# Editing an antibody Fv against a Rhodothermus marinus DNA polymerase beta domain protein region

The target is a DNA polymerase beta domain protein region from Rhodothermus marinus.

Target sequence: MGTDELTPEQLRAHLQQIGPRFPALQAVYLFGSVAEGRARPDSDVDLALVGPAEALRARYLALLQALVEAGLERADPVLLEEADMVLTLEALRPNCLLYARPDFDVGSYFSRTIRRCWDELKYLKPFRRTLQQYFLKPGSDGTP

Starting Fv, numbered sequentially along each chain: VH: QITLKESGPTLVKPTQTLTLTCTVSGFSLTDYDVHWIRQPPGKALEWLGVITLMGRKYYNAAFMSRLTITKDNSKNQVVLTMNNMDPVDTATYYCARESFGIIALAYWGQGTLVTVSS VL: DIQMTQSPSSLSASVGDRVTITCKASQDIDDYVAWYQQKPGKAPKLLIYDASNRFTGVPDRFSGSGYGTDFTFTISSLQPEDIATYFCQQDYDPRWTFGQGTKLEIK

Predicted starting complex, target first:
């Protein structure tokens, strides 16, 4: 099937089955055209992997094989620990979580990572607006 | 409650170095940017610089050659150092904090007047 | 540097009046303007950010608008406690700059 027919719900079901096989995999986010509902049949399935990069890389081929076996041959996993803040923001902006390891505090990870993106990118106007619009809404509760 | 408080000398002689300390409470310096701003008597506010939550520094170019901002997260202190003071540097000096997601300055210290004269 | 030119420099009005202060930027700064109130002997207090958003706890009578180079700050019905100097500030580009201020007095 073309990538344009995949939904986040279907992908979540796949990642819930695959993720437990990879102890170093702390979380997986969906981003890119599939997450935004604008995928074409030949689009990649952009997956952001949270976890220790060295450990994830050691099992990377096994993860790719599991994704292909699930029918996700266009899956394009990236390791967030190795990503720059621009790619990290793009990966987290849709806020589309597919998998979280049960013992991983994904909420704290997301909050801490968005703060780092804010620190690095806020003076670049496109990213300042993006961070304000989707992640940081200080208006009515501008509390500490 | 969120507080910022400036402390340091109130009188400095020309050519001396000014050191001001901003002591914060009610928040962590690892979570928020802190700015320094000054206001000469009867004049407009003048932005001096910022140290960000990750420790990046940006300075007003007019002061860049003689201005240093540092911080110690564990002591809740942000330090302004300004070399070669001149009488025109007489001003009330403020430290201030952004609200997260807003660059505008939501929380200010009370300010400290620094007079530069012989 | 981006200059912020504020007008008028001083203003006298009666309780209940609508007060308007303007600020003009020397270049297009989108909506990245803040407005502050400063009472004598006190630090500035943030009222408006990003041209039109009231900061938490700021009364409804304070508002702002504008985009590009021309910005307006309005007090819809002046109250006695609004005696202060008001400043605009751009936070579009590092080297934040402030307007020279508008001193507001009540008749």
């Amino acid at each position: 099937m073309g990538t344009d027919e995949l939904t986040p719900e279907q992908l979540r079901a796949h990642l819930q089955q695959i993720g437990p096989r990879f102890p170093a995999l702390q979380a997986v986010y969906l981003f890119g055209s599939v997450a935004e509902g604008r995928a074409r049949p030949d689009s990649d399935v952009d997956l952001a992997l949270v976890g220790p990069a060295e450990a994830l890389r050691a099992r990377y081929l096994a993860l790719l094989q599991a994704l292909v076996e699930a029918g996700l041959e266009r899956a394009d996993p990236v390791l967030l620990e190795e990503a720059d803040m621009v790619l990290t923001l793009e990966a987290l902006r849709p806020n589309c979580l597919l998998y979280a390891r049960p013992d991983f505090d994904v909420g704290s990870y997301f909050s801490r990572t968005i703060r780092r993106c804010w620190d690095e990118l806020k003076y670049l106007k496109p990213f300042r607006r993006t961070l304000q619009q989707y992640f940081l809404k200080p208006g009515s509760d501008g509390t500490p | 409650q969120i507080t910022l408080k400036e402390s340091g000398p109130t009188l400095v002689k020309p050519t001396q170095t000014l050191t001001l300390t901003c002591t914060v409470s009610g928040f962590s310096l690892t979570d928020y940017d802190v700015h320094w701003i000054r206001q000469p008597p009867g004049k407009a506010l003048e932005w001096l610089g910022v140290i960000t939550l990750m420790g990046r520094k940006y300075y007003n170019a007019a002061f860049m050659s003689r201005l240093t901002i540092t911080k110690d997260n564990s002591k809740n202190q942000v330090v302004l150092t300004m070399n070669n003071m001149d009488p025109v540097d007489t001003a009330t000096y403020y430290c201030a904090r952004e609200s997260f997601g807003i660059i505008a300055l939501a929380y200010w210290g009370q300010g400290t007047l620094v007079t530069v004269s012989s | 540097d981006i200059q912020m030119t504020q007008s008028p420099s001083s203003l006298s009005a009666s309780v209940g009046d609508r007060v308007t202060i303007t600020c003009k930027a020397s270049q297009d700064i989108d909506d990245y303007v803040a407005w502050y109130q400063q009472k004598p002997g006190k630090a500035p207090k943030l009222l408006i950010y990003d041209a039109s958003n009231r900061f938490t706890g700021v009364p409804d009578r304070f508002s702002g608008s504008g985009y590009g180079t021309d910005f307006t700050f309005t007090i819809s019905s002046l109250q006695p406690e609004d005696i202060a100097t008001y400043f605009c500030q751009q936070d579009y580009d590092p080297r934040w700059t402030f307007g020279q201020g508008t001193k507001l007095e009540i008749k």

All structures and effects on binding described here are computed, not measured.

1. What does heavy-chain F100->I / light-chain Y32->A do to the starting design? F100 rests against target R115, W118 and L136, and Y32 against target K125, R128 and R129. The pair is predicted to weaken binding, so the start remains the incumbent. The model cannot place this candidate reliably, leaving no contacts to interpret. Lost aromatic surface is a possible cause.

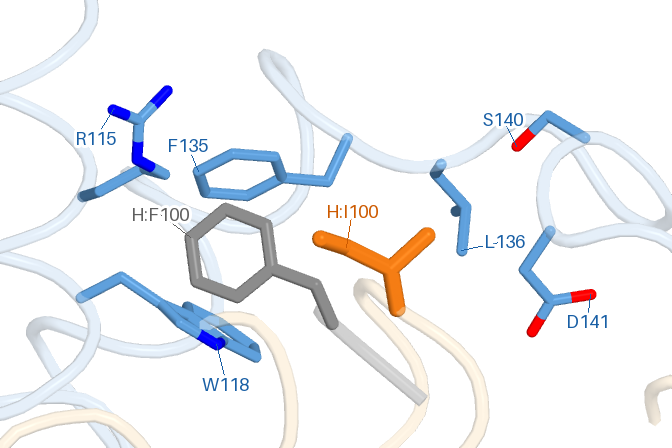
Heavy-chain F100->I, with the old side chain in gray, the new one in orange, and target residues including R115, W118 and L136 in blue. These views use one predicted model apiece and draw its polar contacts as dashes; the text follows the consensus of the predictions, so the two can differ.

2. How does light-chain W96->R fare? The tryptophan lies against target Y123. The edit is predicted to strengthen binding greatly, and this candidate becomes the incumbent. Arginine keeps the packing and adds a hydrogen bond to Y123, probably because its flexible chain can position a donor well. Heavy-chain S99 and F100 also gain hydrogen bonds to the backbone of target D141 and G142, respectively, which may contribute.

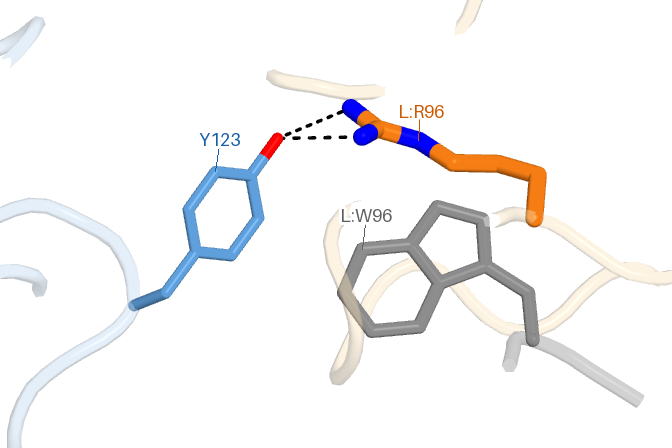
Light-chain W96->R beside target Y123.

3. What follows from heavy-chain T52->S / G101->L / I103->A / light-chain Y92->D? T52 hydrogen-bonds to target D119, and the G101 backbone to target Q132. I103 contacts target W118, K122 and R128, while Y92 only grazes target Y123 and R128. The combination is predicted to be beneficial and is carried forward. Both hydrogen bonds survive, L101 reaches target I114, W118, F135 and L136, A103 makes little contact, and D92 forms a salt bridge with target K125. Covering a hydrophobic patch and pairing with a lysine both plausibly help, though their effects cannot be separated.

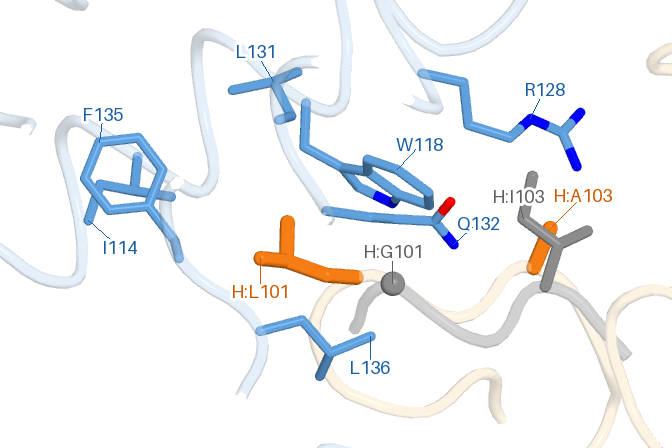
Heavy-chain G101->L / I103->A with target I114, W118, R128, Q132, F135 and L136.

4. What happens with heavy-chain L101->G / A103->I / light-chain D31->G / R96->L? L101 covers the hydrophobic patch, and A103 brushes target W118 and R128. D31 pairs with target R129, and R96 bonds to target Y123. This candidate is a far poorer predicted binder and is discarded. I103 regains its packing, but G101 keeps only its backbone bond, and neither G31 nor L96 holds a steady contact. The restored isoleucine apparently cannot offset those losses.

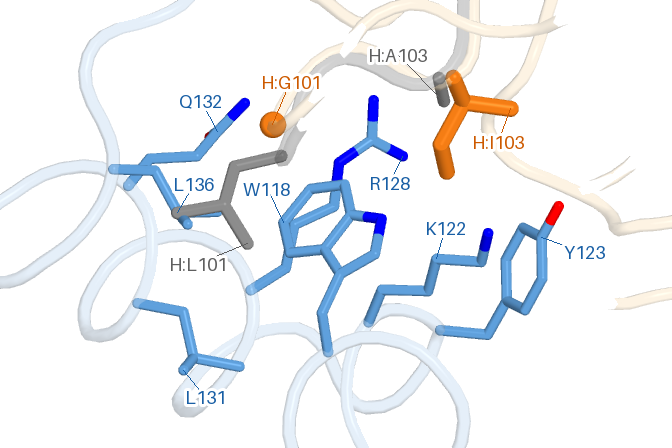
Heavy-chain L101->G / A103->I with target W118, K122, Y123, R128 and L136.

5. How does the complex respond to heavy-chain I102->L / light-chain Y32->L? I102 touches target L136 and D141, and Y32 touches target K125 and R128. The edits are predicted to stabilize the complex, and both enter the incumbent. L102 now meets target L136 and T143, while L32 keeps the tyrosine's partners, suggesting that a ring is unnecessary there. Heavy-chain R97 gains a salt bridge to target D141, and heavy-chain F100 gains contacts with target W118 and D141. The benefit may come from a better seating of this whole loop, CDR-H3.

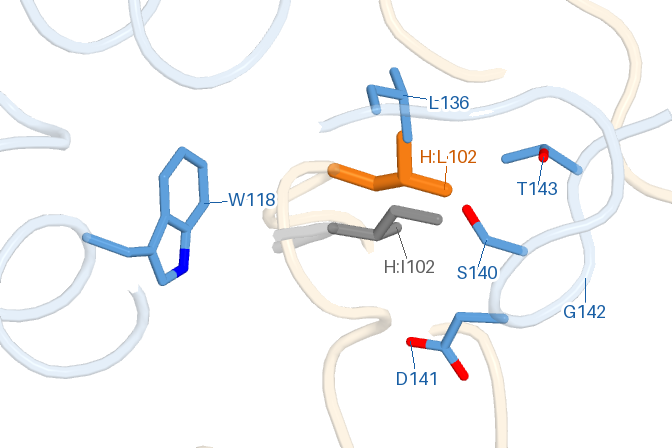
Heavy-chain I102->L near target W118, L136, D141 and T143.

6. What does light-chain R96->L do alone? R96 packs against and hydrogen-bonds to target Y123, close to the like charge of target K122. The edit is predicted to be strongly deleterious, so arginine stays. Leucine makes no lasting target contact, and heavy-chain R97 and F100 lose their bonds to target D141. Arginine's reach and hydrogen bonding seem to outweigh any repulsion from the lysine.

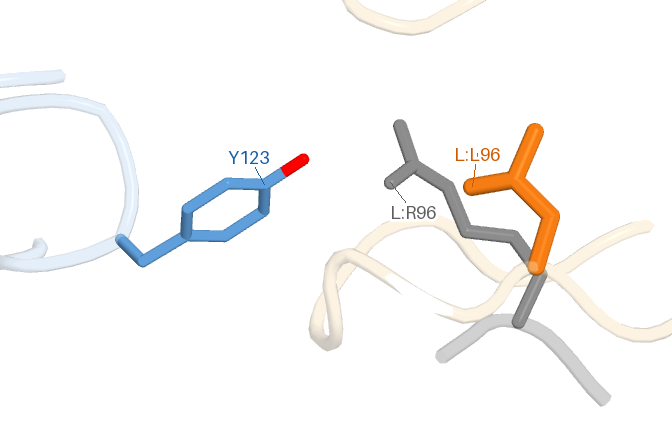
Light-chain R96->L beside target Y123.

7. What comes of light-chain D31->E? The aspartate forms a salt bridge with target R129. The edit is predicted to be neutral, and the incumbent keeps D31. Glutamate makes the same bridge, which suggests that this charge pair tolerates an extra methylene.

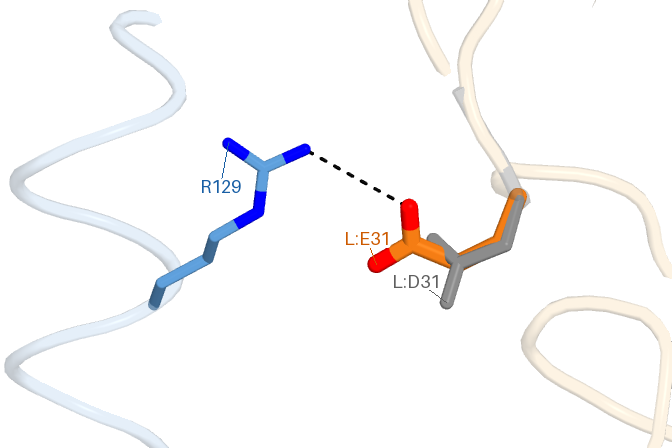
Light-chain D31->E beside target R129.

8. How does heavy-chain L101->G / L102->I / A103->I / light-chain L32->Y compare? L101 now sits against target W118, L131, F135 and L136, and L102 against target L136 and T143. A103 skims target W118 and R128, while L32 contacts target K125 and R128. By the model, this candidate is much less likely to bind, and the incumbent stands. G101 leaves the hydrophobic patch, I102 moves to target P138, Y32 meets target R128 and R129, and I103 packs broadly again. As in candidate 4, bulk at heavy-chain 103 appears to be no substitute for leucine at 101, although other edits cloud both comparisons.

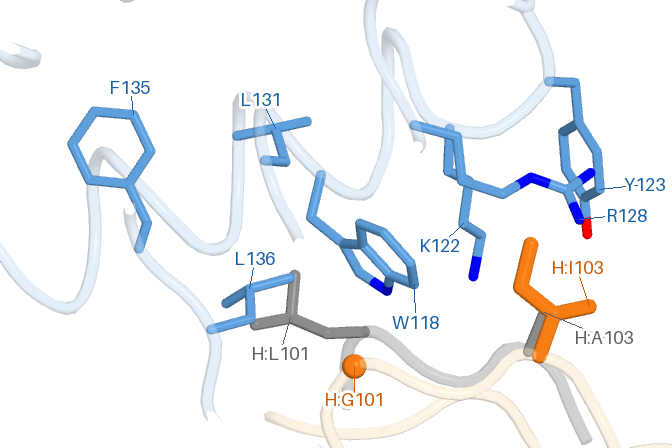
Heavy-chain L101->G / A103->I with target W118, K122, Y123, R128, L131, F135 and L136.

9. What is the effect of heavy-chain S99->N? The serine hydrogen-bonds to the backbone of target D141. Predicted binding is essentially unchanged, and S99 is retained. Asparagine preserves the bond and adds some packing on D141, so either small polar residue seems adequate.

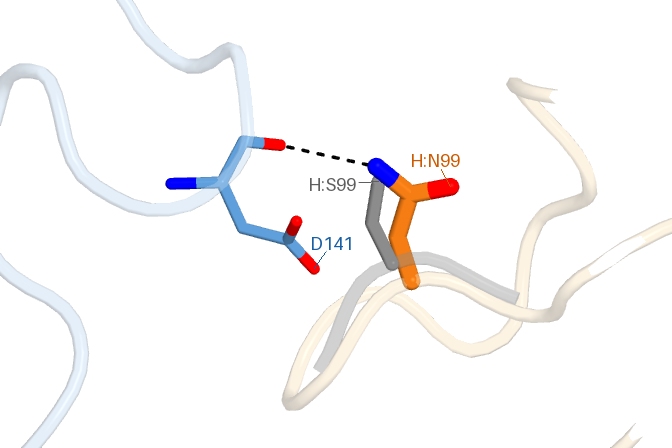
Heavy-chain S99->N beside target D141.

10. Where does heavy-chain L102->F lead? The leucine lies against target L136 and T143. The candidate is about as good a predicted binder as the incumbent, which stays. Phenylalanine contacts target D141 instead, and light-chain D50 loses its salt bridge to target R128. Position 102 seems to accept different hydrophobic shapes, though the contacts do not explain why the lost bridge costs so little.

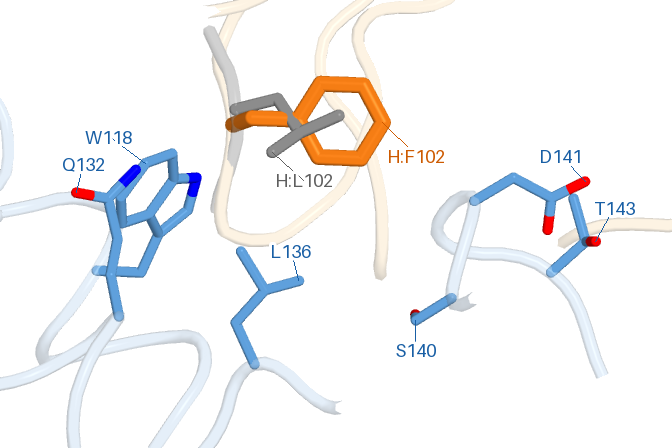
Heavy-chain L102->F near target W118, Q132, L136, D141 and T143.

11. What about heavy-chain D33->E / E98->K? Both original acids form salt bridges with target K122, and D33 also lies near the negative charge of target D119. The pair is predicted to destabilize the complex severely and is dropped. No dependable binding geometry emerges. Placing a lysine opposite K122 probably causes repulsion, but the longer acid at 33 could also be responsible.

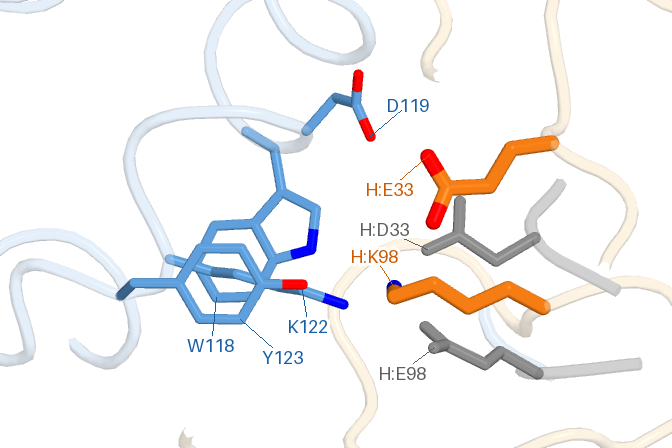
Heavy-chain D33->E / E98->K with target W118, D119, K122 and Y123.

12. What results from heavy-chain L101->G / light-chain L32->Y / F55->H / D91->T? L101 occupies the hydrophobic patch, L32 touches target K125 and R128, F55 lies on target G142, and D91 forms a salt bridge with target R128. The set is predicted to weaken binding and is not kept. G101 and T91 retain only their backbone hydrogen bonds, and H55 merely grazes target G139. Y32 gains a hydrogen bond to target R129, but that is probably too little to replace the lost packing and charge pairing.

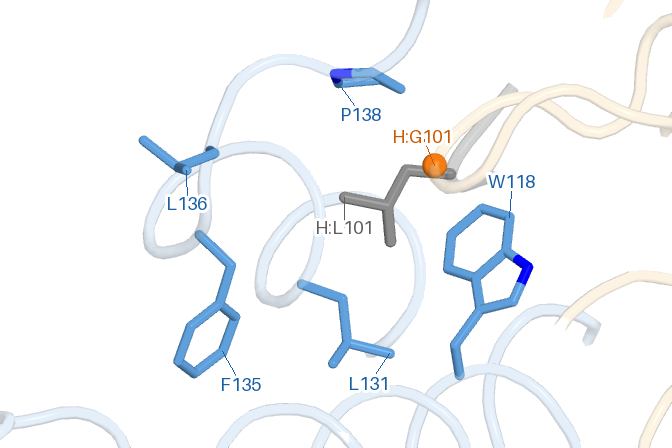
Heavy-chain L101->G with target W118, L131, F135, L136 and P138.

13. How does heavy-chain S99->H / light-chain D91->Y / P94->W / R96->F perform? S99 bonds to the backbone of target D141, D91 pairs with target R128, and P94 and R96 both contact target Y123. The result is a much poorer predicted binder, leaving the incumbent in place. H99 bonds to the backbone of target S140, Y91 trades the salt bridge for packing, W94 still meets Y123, and F96 hardly reaches it. Heavy-chain S52 and M54 also lose their hold on target D119. Rings seem unable to replace the polar interactions, though no single edit can be blamed.

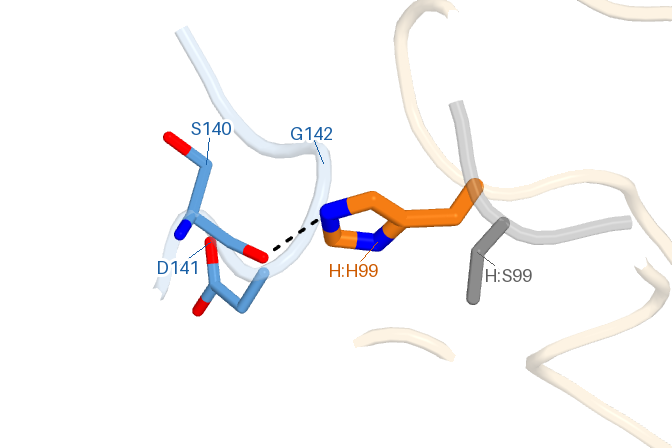
Heavy-chain S99->H beside target S140, D141 and G142.

14. What does heavy-chain L101->I / light-chain I29->W bring? L101 contacts target W118, L131, F135 and L136, while I29 has only a glancing contact with target K125. The pair is predicted to be highly deleterious, and the incumbent is retained. I101 still covers the patch and W29 packs against K125, but the Fv shifts on the target. Heavy-chain R97 and F100 lose their bonds to target D141, and light-chain D30 loses its salt bridge to target R129. Either the bulky tryptophan or the beta-branched isoleucine may distort its loop.

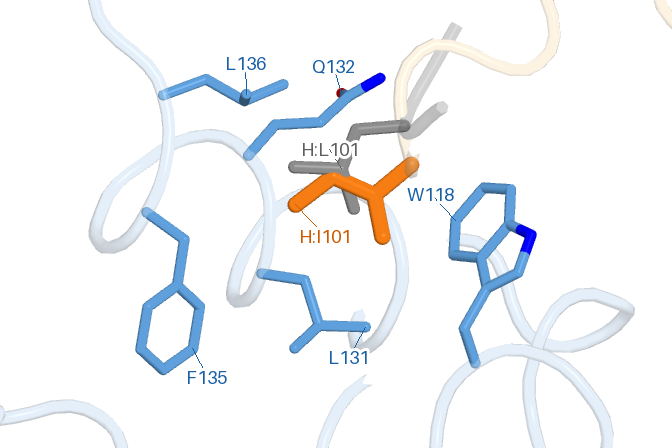
Heavy-chain L101->I with target W118, L131, Q132, F135 and L136.

The best design overall is candidate 5, a far better predicted binder than the start, with a confidently modelled interface. It carries heavy-chain T52->S / G101->L / I102->L / I103->A and light-chain Y32->L / Y92->D / W96->R.

Final sequence: VH: QITLKESGPTLVKPTQTLTLTCTVSGFSLTDYDVHWIRQPPGKALEWLGVISLMGRKYYNAAFMSRLTITKDNSKNQVVLTMNNMDPVDTATYYCARESFLLAALAYWGQGTLVTVSS VL: DIQMTQSPSSLSASVGDRVTITCKASQDIDDLVAWYQQKPGKAPKLLIYDASNRFTGVPDRFSGSGYGTDFTFTISSLQPEDIATYFCQQDDDPRRTFGQGTKLEIK

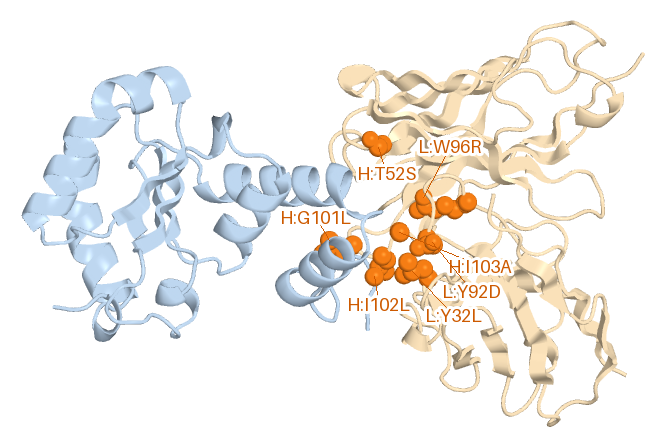
The whole final complex, with the target in pale blue, the binder in pale orange, and side chains that differ from the start as orange spheres.

The predictions most clearly favor arginine at light-chain 96, where it can both pack against and hydrogen-bond to target Y123. They also favor a hydrophobic CDR-H3, with heavy-chain F100, L101 and L102 covering the surface around target W118, L131, F135 and L136, alongside a small residue at heavy-chain 103. That preference rests on combined edits.

Around this core, the favored design matches the target's charges. Heavy-chain D33 and E98 face target K122, and light-chain acids at 30, 31, 50, 91 and 92 face target K125, R128 and R129. Heavy-chain R56 pairs with target D119 and E120, and heavy-chain R97 with target D141, though neither arginine is tested by an edit.

The model tolerates glutamate at light-chain 31, asparagine at heavy-chain 99 and phenylalanine at heavy-chain 102. It disfavors leucine or tryptophan at light-chain 96, as well as combinations that return heavy-chain 101 to glycine, reverse the charge at heavy-chain 98, remove the acid at light-chain 91, or pair isoleucine at heavy-chain 101 with tryptophan at light-chain 29.